# Reading a nanobody interface on a DUF1801 protein, edit by edit

The target, a DUF1801 domain-containing protein from a Chloroflexota bacterium: MSDPVGEAVGDLAVELAEAIEGVASSLDPRPSRGSSDGATVWSIGGSPIASLFAASASFRVGPEIGAAARNTPDAAASPLGRDWVAFSPPRLDGHALDRLVAWFGAAYRRAR

The starting nanobody, our binder: EVQLVESGGGLVQAGGSLRLSCVASGITKPPVYMAWYRQPPGNERDWVATILDRLKVYADSVKGRFTVSRDNAKNTLYLQMNSLEPEDTATYYCWDQLLEIWGQGTLVTVSS

Backbone model:
Amino acid sequence: MSDPVGEAVGDLAVELAEAIEGVASSLDPRPSRGSSDGATVWSIGGSPIASLFAASASFRVGPEIGAAARNTPDAAASPLGRDWVAFSPPRLDGHALDRLVAWFGAAYRRAR
Amino acid sequence: EVQLVESGGGLVQAGGSLRLSCVASGITKPPVYMAWYRQPPGNERDWVATILDRLKVYADSVKGRFTVSRDNAKNTLYLQMNSLEPEDTATYYCWDQLLEIWGQGTLVTVSS
């Protein structure tokens, strides 16, 4: 895994936040956005469904989807628990965006 | 009933510019997650650029030369293509990633 440190990592974190918020803005009810312990958190009815810390996004997709998702490139177990998947792509391209949108959607549907 | 219609393709000399348009009709919500793809003659469809709300990402082969943008008042997605090369010759397709619909395509031919 190549890690172009510094500004590239910061730019990616901003892009990830913009992607998640872009999807959130298209949903009704719209997930609320807040902060917790240095992470940006999206929630439905007070229940967190996505969390972004640095350039690692986690989605609360449930243990079944979470287990399957960990076989996907750049996906891993999340420190938030076994019903979350962590996603840390080295850059956002079309494939990475598609995965991010799909997992956020799954987390959203699970919470609603 | 939702349709995407591309236009603006044509014949252009290397180094030239073209602006493609993709007009969305029959939509009930503003399209927030759209992309441009291209299919070179005899090849598979390749990703070119994506816009997700305000976020814009590009394939490495077009970065710095192509710009994606959107006019929400006109429900139109644009692809500004500068410094065109013969390798950019392809049929260009507009794609709505959430609705999973394609336009019919517009042909761009770049002569050397």

The site lies mainly on two helical stretches of the target, E15 to S26 and G94 to R109, with loop residues L27, D28, L92 and D93 alongside. Both chains are numbered sequentially, so binder positions follow no antibody scheme.

Nothing here is measured in a lab: the structures are computed, and each effect is judged from them. Every variant is compared with the template, the best design so far, and replaces it only by outranking it.

## Y33→R and L52→Y

Problem: What is the expected effect on binding of Y33→R in CDR1 together with L52→Y in CDR2?

Solution: They are expected to diminish it greatly. Binder Y33 lies against target L97 and V101, and binder L52 against target A19, G22, V23 and L97. The variant has no reliable placement. Charge or bulk could disturb this largely nonpolar patch, but the pair cannot tell us which matters.

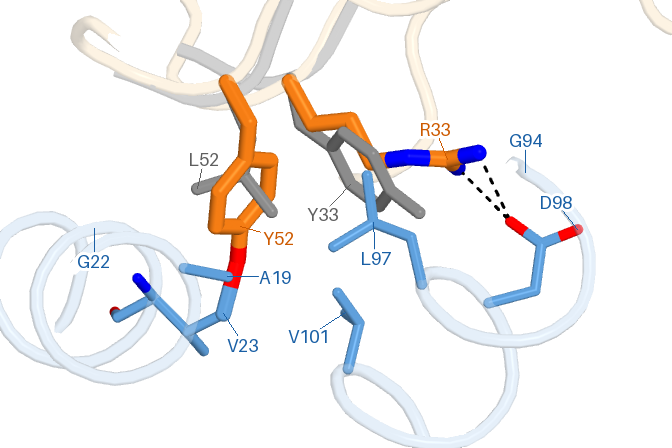
Y33→R and L52→Y near target A19, V23, L97 and V101, with old side chains gray, new ones orange and target residues blue. Throughout, dashed lines are the polar contacts of just the one model drawn; the text goes by what most predictions agree on, which may be fewer bonds.

## V57→P

Problem: What does V57→P, in CDR2, do to binding?

Solution: It weakens predicted binding. The valine only grazes target L92 and L97, yet with proline the complex becomes uncertain. Such faint contacts explain little; proline's backbone constraint may suit this template poorly.

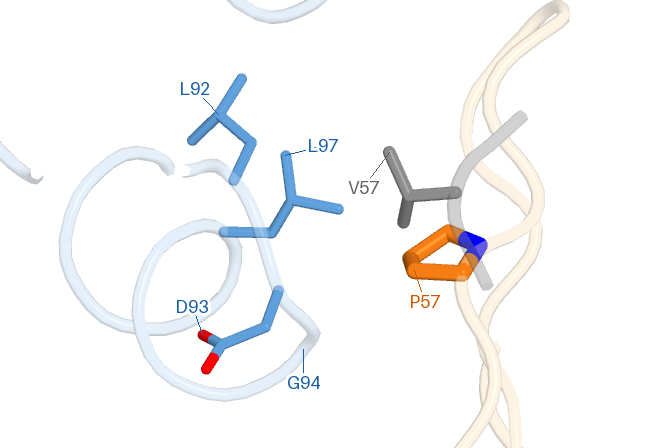
V57→P near target L92, D93, G94 and L97.

## T50→V

Problem: Where does T50→V, in CDR2, stand relative to the template?

Solution: Ahead in predicted binding, so it becomes the template. Both side chains touch target L97, and binder framework residue W47 adds a contact with target H95. Valine swaps threonine's hydroxyl for a methyl, plausibly a better neighbour for leucine.

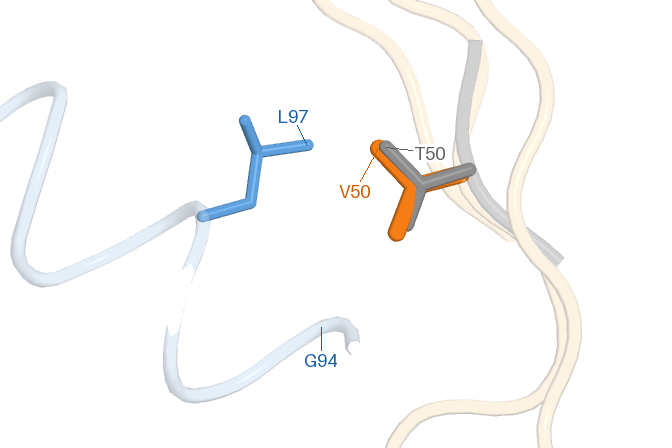
T50→V near target G94 and L97.

## Y33→V

Problem: How does Y33→V look for binding?

Solution: Very poor, as predicted binding deteriorates sharply. In this template, binder Y33 hydrogen-bonds to target D98 and rests on target V101. With valine, no dependable arrangement emerges, perhaps because it is too short to replace the ring.

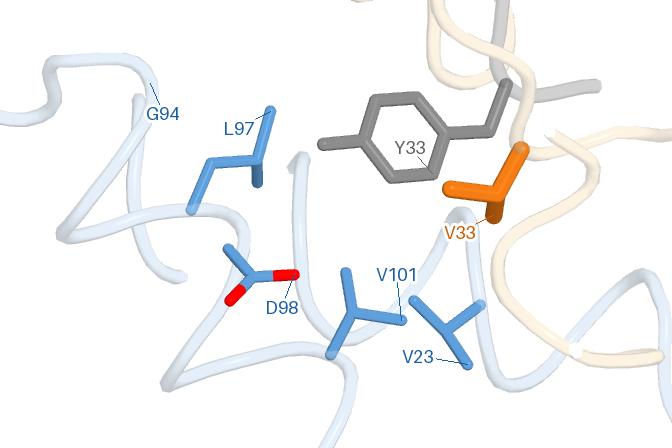
Y33→V near target L97, D98 and V101.

## V32→S and Y33→L

Problem: After V32→S and Y33→L, both in CDR1, which way does binding go?

Solution: It is predicted to go far down. Binder V32 touches target S26, while Y33 reaches target D98 and V101. The variant cannot be placed with confidence. Losing tyrosine may suffice, but serine's share is unknown.

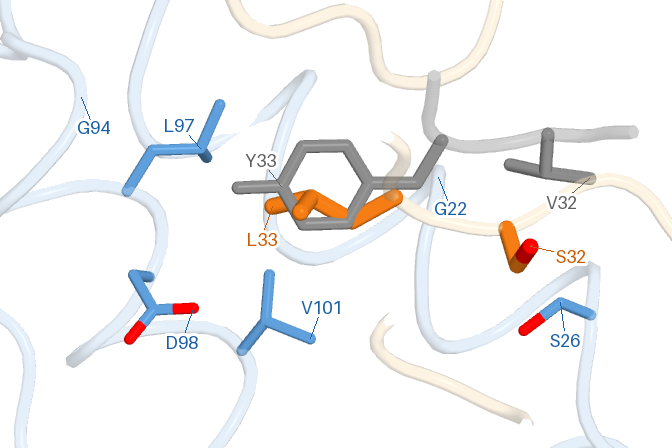
V32→S and Y33→L near target S26, D98 and V101.

## L55→Y

Problem: What effect should we expect from L55→Y, in CDR2?

Solution: Essentially none on predicted binding, so the template stays. Leucine touches target E15 and A19. Tyrosine hydrogen-bonds to E15 and reaches target L92 and L97, but gives up A19. Binder Y33 and W95 add contacts with target D98, and binder L52 with target V101. More contacts need not mean a better design.

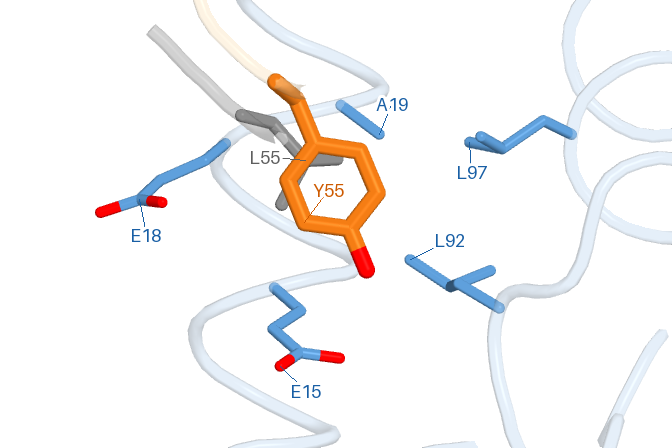
L55→Y near target E15, A19, L92 and L97.

## Y33→I

Problem: What does Y33→I do to binding?

Solution: It weakens binding in the prediction. Isoleucine keeps the contact with target V101 but cannot hydrogen-bond to target D98, which gains a bond from binder Q97 instead. A nonpolar side chain apparently does only part of tyrosine's job.

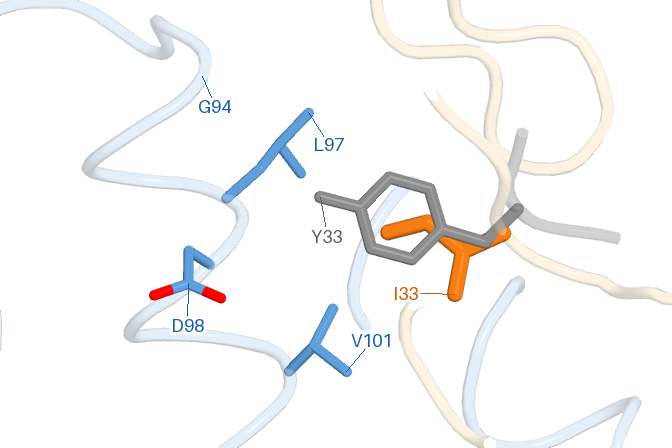
Y33→I near target L97, D98 and V101.

## L52→Y

Problem: Where does L52→Y alone stand against the template?

Solution: Far behind in predicted binding. Leucine nestles against target A19, G22 and V23, and tyrosine leaves the binder without a convincing position. The small alanine and glycine let the binder approach the helix closely, probably leaving no room for a ring.

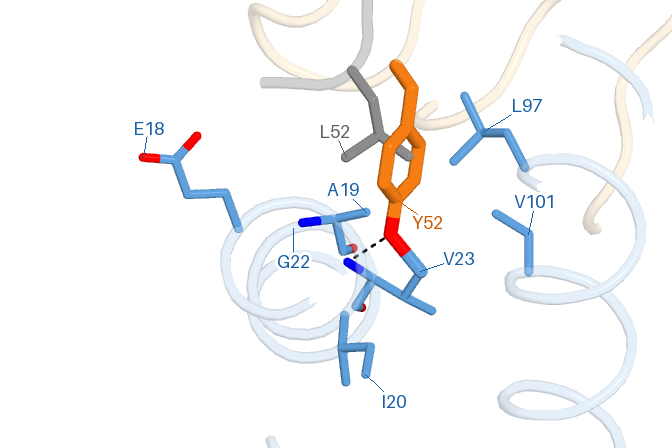
L52→Y near target A19, G22 and V23.

## L55→F

Problem: How does L55→F look for binding?

Solution: Promising: predicted binding improves, and the edit is carried forward. Phenylalanine keeps leucine's contacts with target E15 and A19 and adds E18. Binder Y33, L52 and W95 gain the same contacts as with tyrosine here, so those cannot explain the difference. A ring without a hydroxyl may simply lie better along this helix.

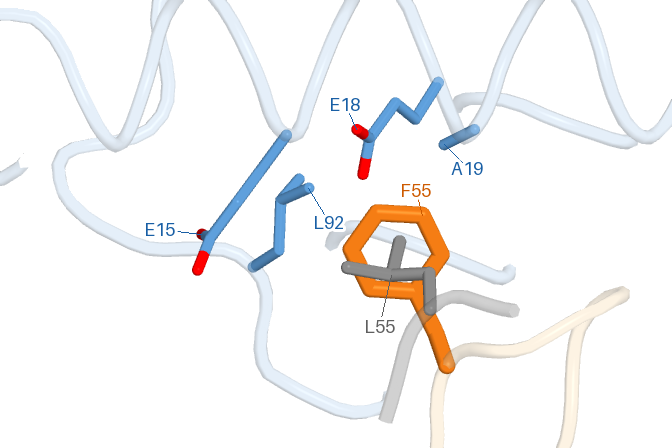
L55→F near target E15, E18, A19 and L92.

## E100→D

Problem: After E100→D, in CDR3, does binding rise, fall or hold?

Solution: It falls steeply in the prediction. Binder E100 forms a salt bridge with target R109, and with aspartate the docking is unreliable. The charge is the same but the chain is one carbon shorter, suggesting that reach matters.

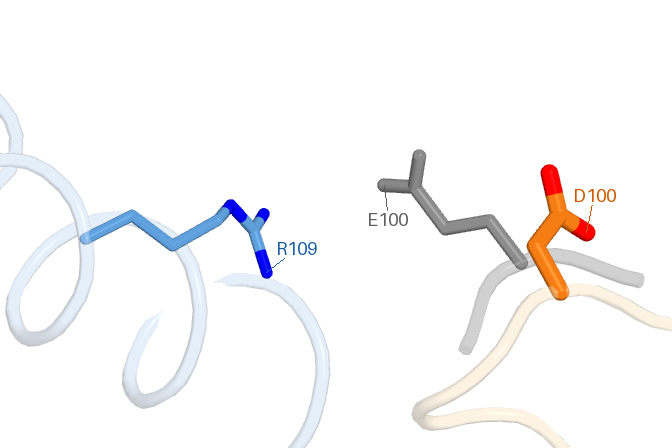
E100→D near target R109.

## D53→G and Q97→R

Problem: What is the expected effect of D53→G in CDR2 together with Q97→R in CDR3?

Solution: They are expected to enhance binding, and both enter the template. Binder D53 touches target G22, whereas glycine makes no lasting contact. Binder Q97 hydrogen-bonds to target D98, including its backbone; arginine forms a salt bridge there and still lies against target V101 and A102. Charge pairing could help, as could removing an acid near an acidic helix, but neither edit is isolated.

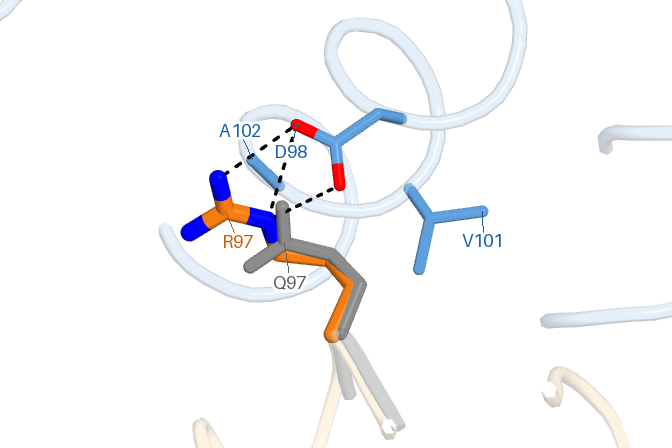
Q97→R near target D98, V101 and A102.

## Y33→H and R97→K

Problem: What do Y33→H and R97→K together do to binding?

Solution: They greatly weaken predicted binding. Binder Y33 and R97 both engage target D98 and V101, and the variant finds no trustworthy fit. Histidine keeps a ring and lysine a charge, but both are shorter than what they replace. Either edit could be responsible.

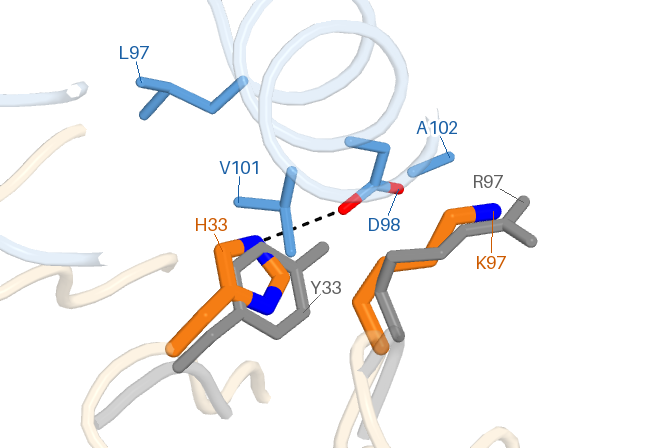
Y33→H and R97→K near target D98, V101 and A102.

## V57→F

Problem: Where does V57→F stand relative to the template?

Solution: Behind it in predicted binding. Valine touches target L97, and phenylalanine adds target L92, D93 and G94. Binder K29 and V32 gain contacts too, but binder W47 loses target D93 and H95, and binder L52 loses target V23. The ring may be shifting the whole binder.

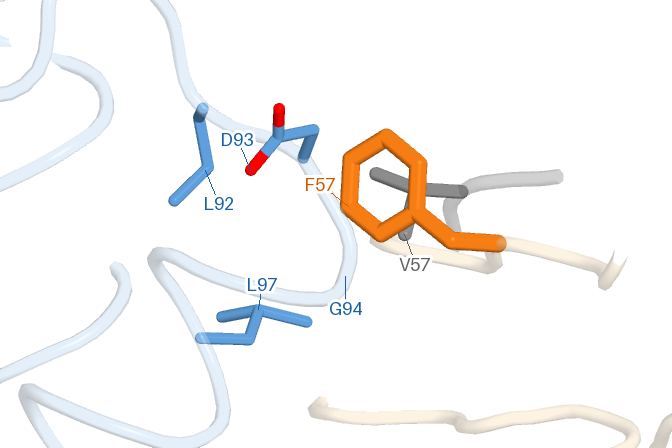
V57→F near target L92, D93, G94 and L97.

## W95→R and R97→I

Problem: How do W95→R and R97→I, both in CDR3, look for binding?

Solution: Very poor; predicted binding drops heavily. Binder W95 hydrogen-bonds to target D98, and binder R97 salt-bridges to it. With both replaced, the complex is left unresolved. An arginine at 95 apparently cannot compensate, though we cannot separate the two losses.

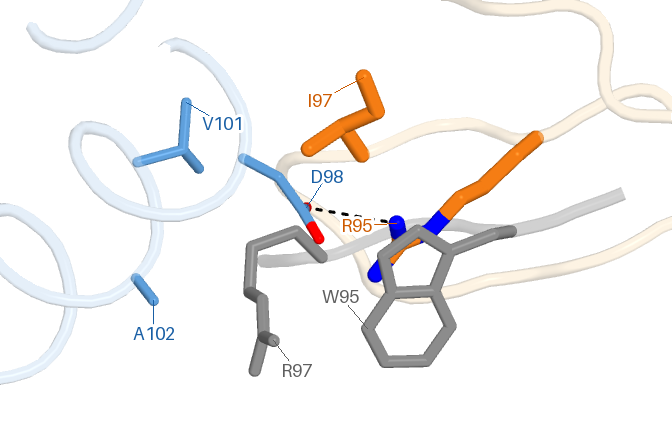
W95→R and R97→I near target D98, V101 and A102.

## L52→S

Problem: After L52→S, which way does binding go?

Solution: It is predicted to go down. Leucine bridges target A19, V23 and V101, across both helices. Serine touches only target L97, which binder Y33 also picks up. Small and polar, serine probably underfills the space that tyrosine seems to crowd.

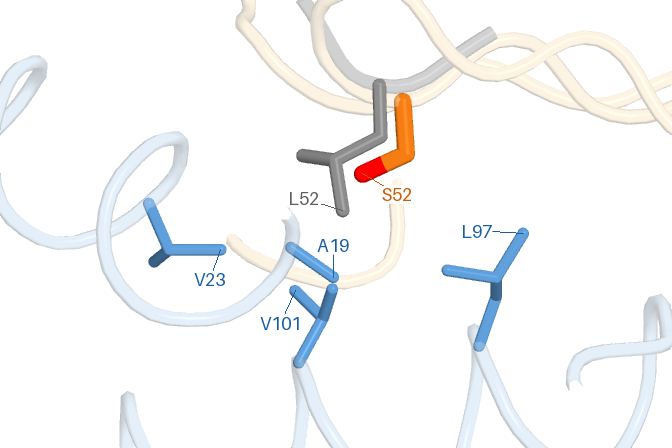
L52→S near target A19, V23, L97 and V101.

## V57→L

Problem: What effect should we expect from V57→L?

Solution: It is expected to diminish binding. Leucine keeps valine's contact with target L97 and adds target D93, while binder Y33 and L52 also reach L97. These gains do not explain the decline; the longer side chain may fit awkwardly.

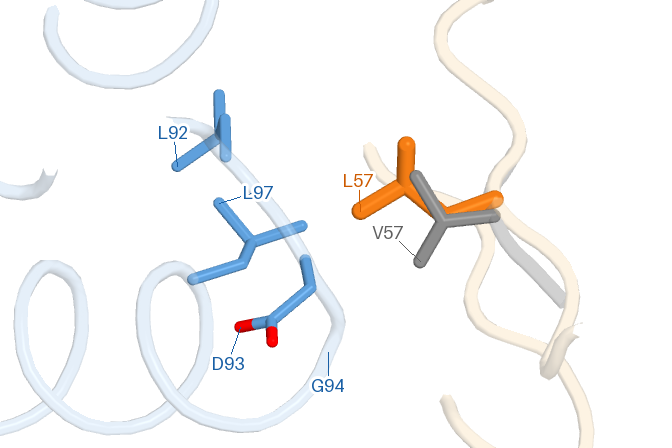
V57→L near target D93 and L97.

## V57→Y

Problem: What does V57→Y do to binding?

Solution: It weakens modelled binding. Tyrosine extends beyond target L97 to L92, D93 and G94, hydrogen-bonding to the L92 backbone. Binder K29 gains backbone bonds to target S25 and L27. Yet binder W47 and L52 lose the same contacts as with phenylalanine, again suggesting displacement by bulk.

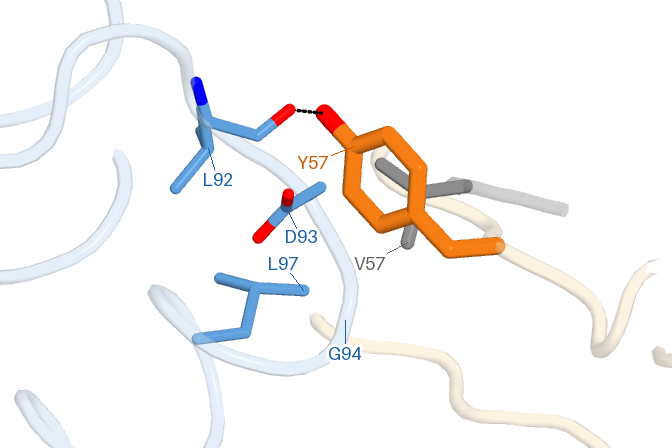
V57→Y near target L92, D93, G94 and L97.

## V57→P on the current template

Problem: Where does V57→P stand against the template we have now?

Solution: Ahead in predicted binding, so it is adopted. Proline keeps valine's contact with target L97 and adds target D93. Binder L52 reaches L97 and binder R54 reaches target E18, although binder Y33 loses its hydrogen bond to target D98. The same edit fared worse on the starting design, so the intervening edits presumably create a setting that suits a compact, rigid residue.

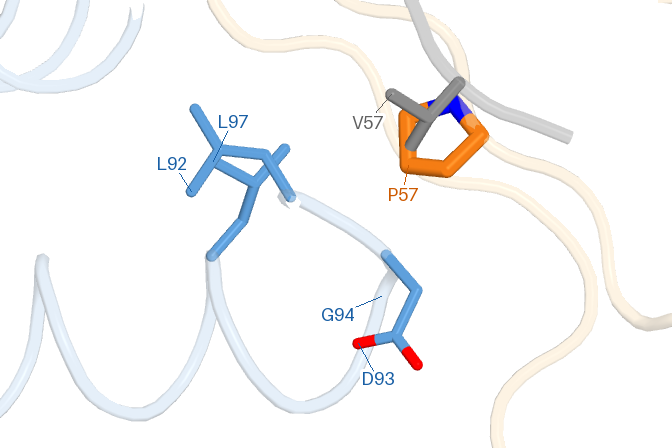
V57→P near target D93, G94 and L97.

## R97→H

Problem: How does R97→H look for binding?

Solution: Very poor: predicted binding deteriorates markedly. Histidine still touches target D98, V101 and A102, but a hydrogen bond replaces the salt bridge to D98. Binder Y33 regains its bond to D98 and binder P57 reaches target G94, while binder W95 loses its bond to D98 and binder W47 loses target D93. Arginine's charge and reach seem valuable, despite the like charge of target R99 nearby.

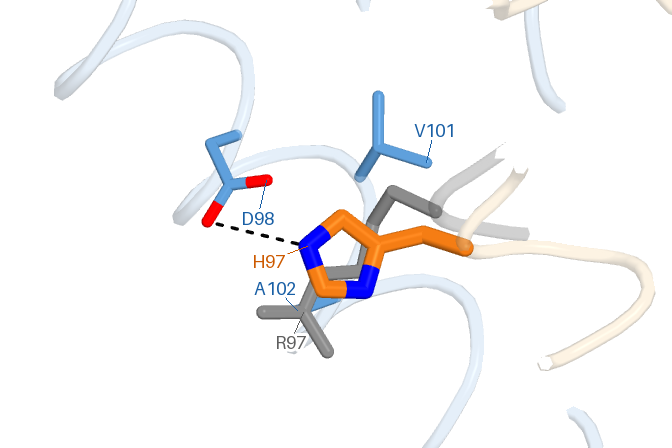
R97→H near target D98, V101 and A102.

## The best design

The best design carries T50→V, D53→G, L55→F, V57→P and Q97→R. Its interface is modelled with confidence, and its predicted binding is far better than that of the start.

Its sequence: EVQLVESGGGLVQAGGSLRLSCVASGITKPPVYMAWYRQPPGNERDWVAVILGRFKPYADSVKGRFTVSRDNAKNTLYLQMNSLEPEDTATYYCWDRLLEIWGQGTLVTVSS

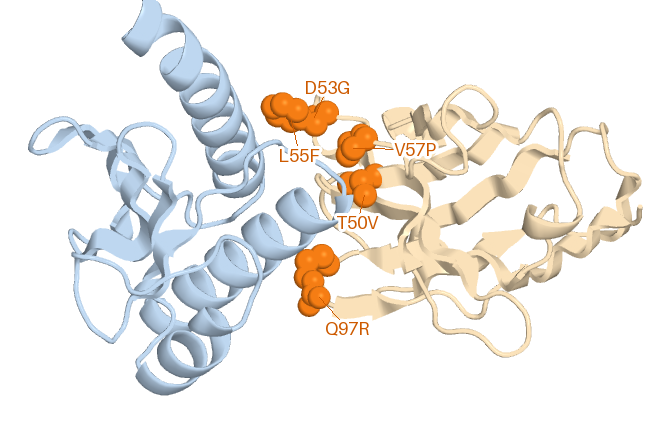
The whole final complex, with the target pale blue, the binder pale orange and side chains that differ from the start as orange spheres.

## What this target wants

The predictions favor well-fitted nonpolar side chains over target A19, V23, L97 and V101. On the binder, that means valine at 50, leucine at 52 and tyrosine at 33, whose ring seems to matter even without its hydrogen bond. Phenylalanine at 55 covers target E15, E18 and A19, and framework W47 meets target D93 to H95. Position 57 prefers a compact residue, with proline favored only in the later template.

Around that patch, the predictions favor long, complementary charges: binder R97 for target D98, supported by binder W95, and binder E100 for target R109. Binder R54 also pairs with target E18, though it is never varied, and G53 is tested only alongside R97.

They disfavor replacing binder Y33, putting tyrosine or serine at 52, enlarging 57, shortening E100 and giving up arginine at 97. Added contacts alone are a poor guide, and an edit's predicted value can change with the template around it.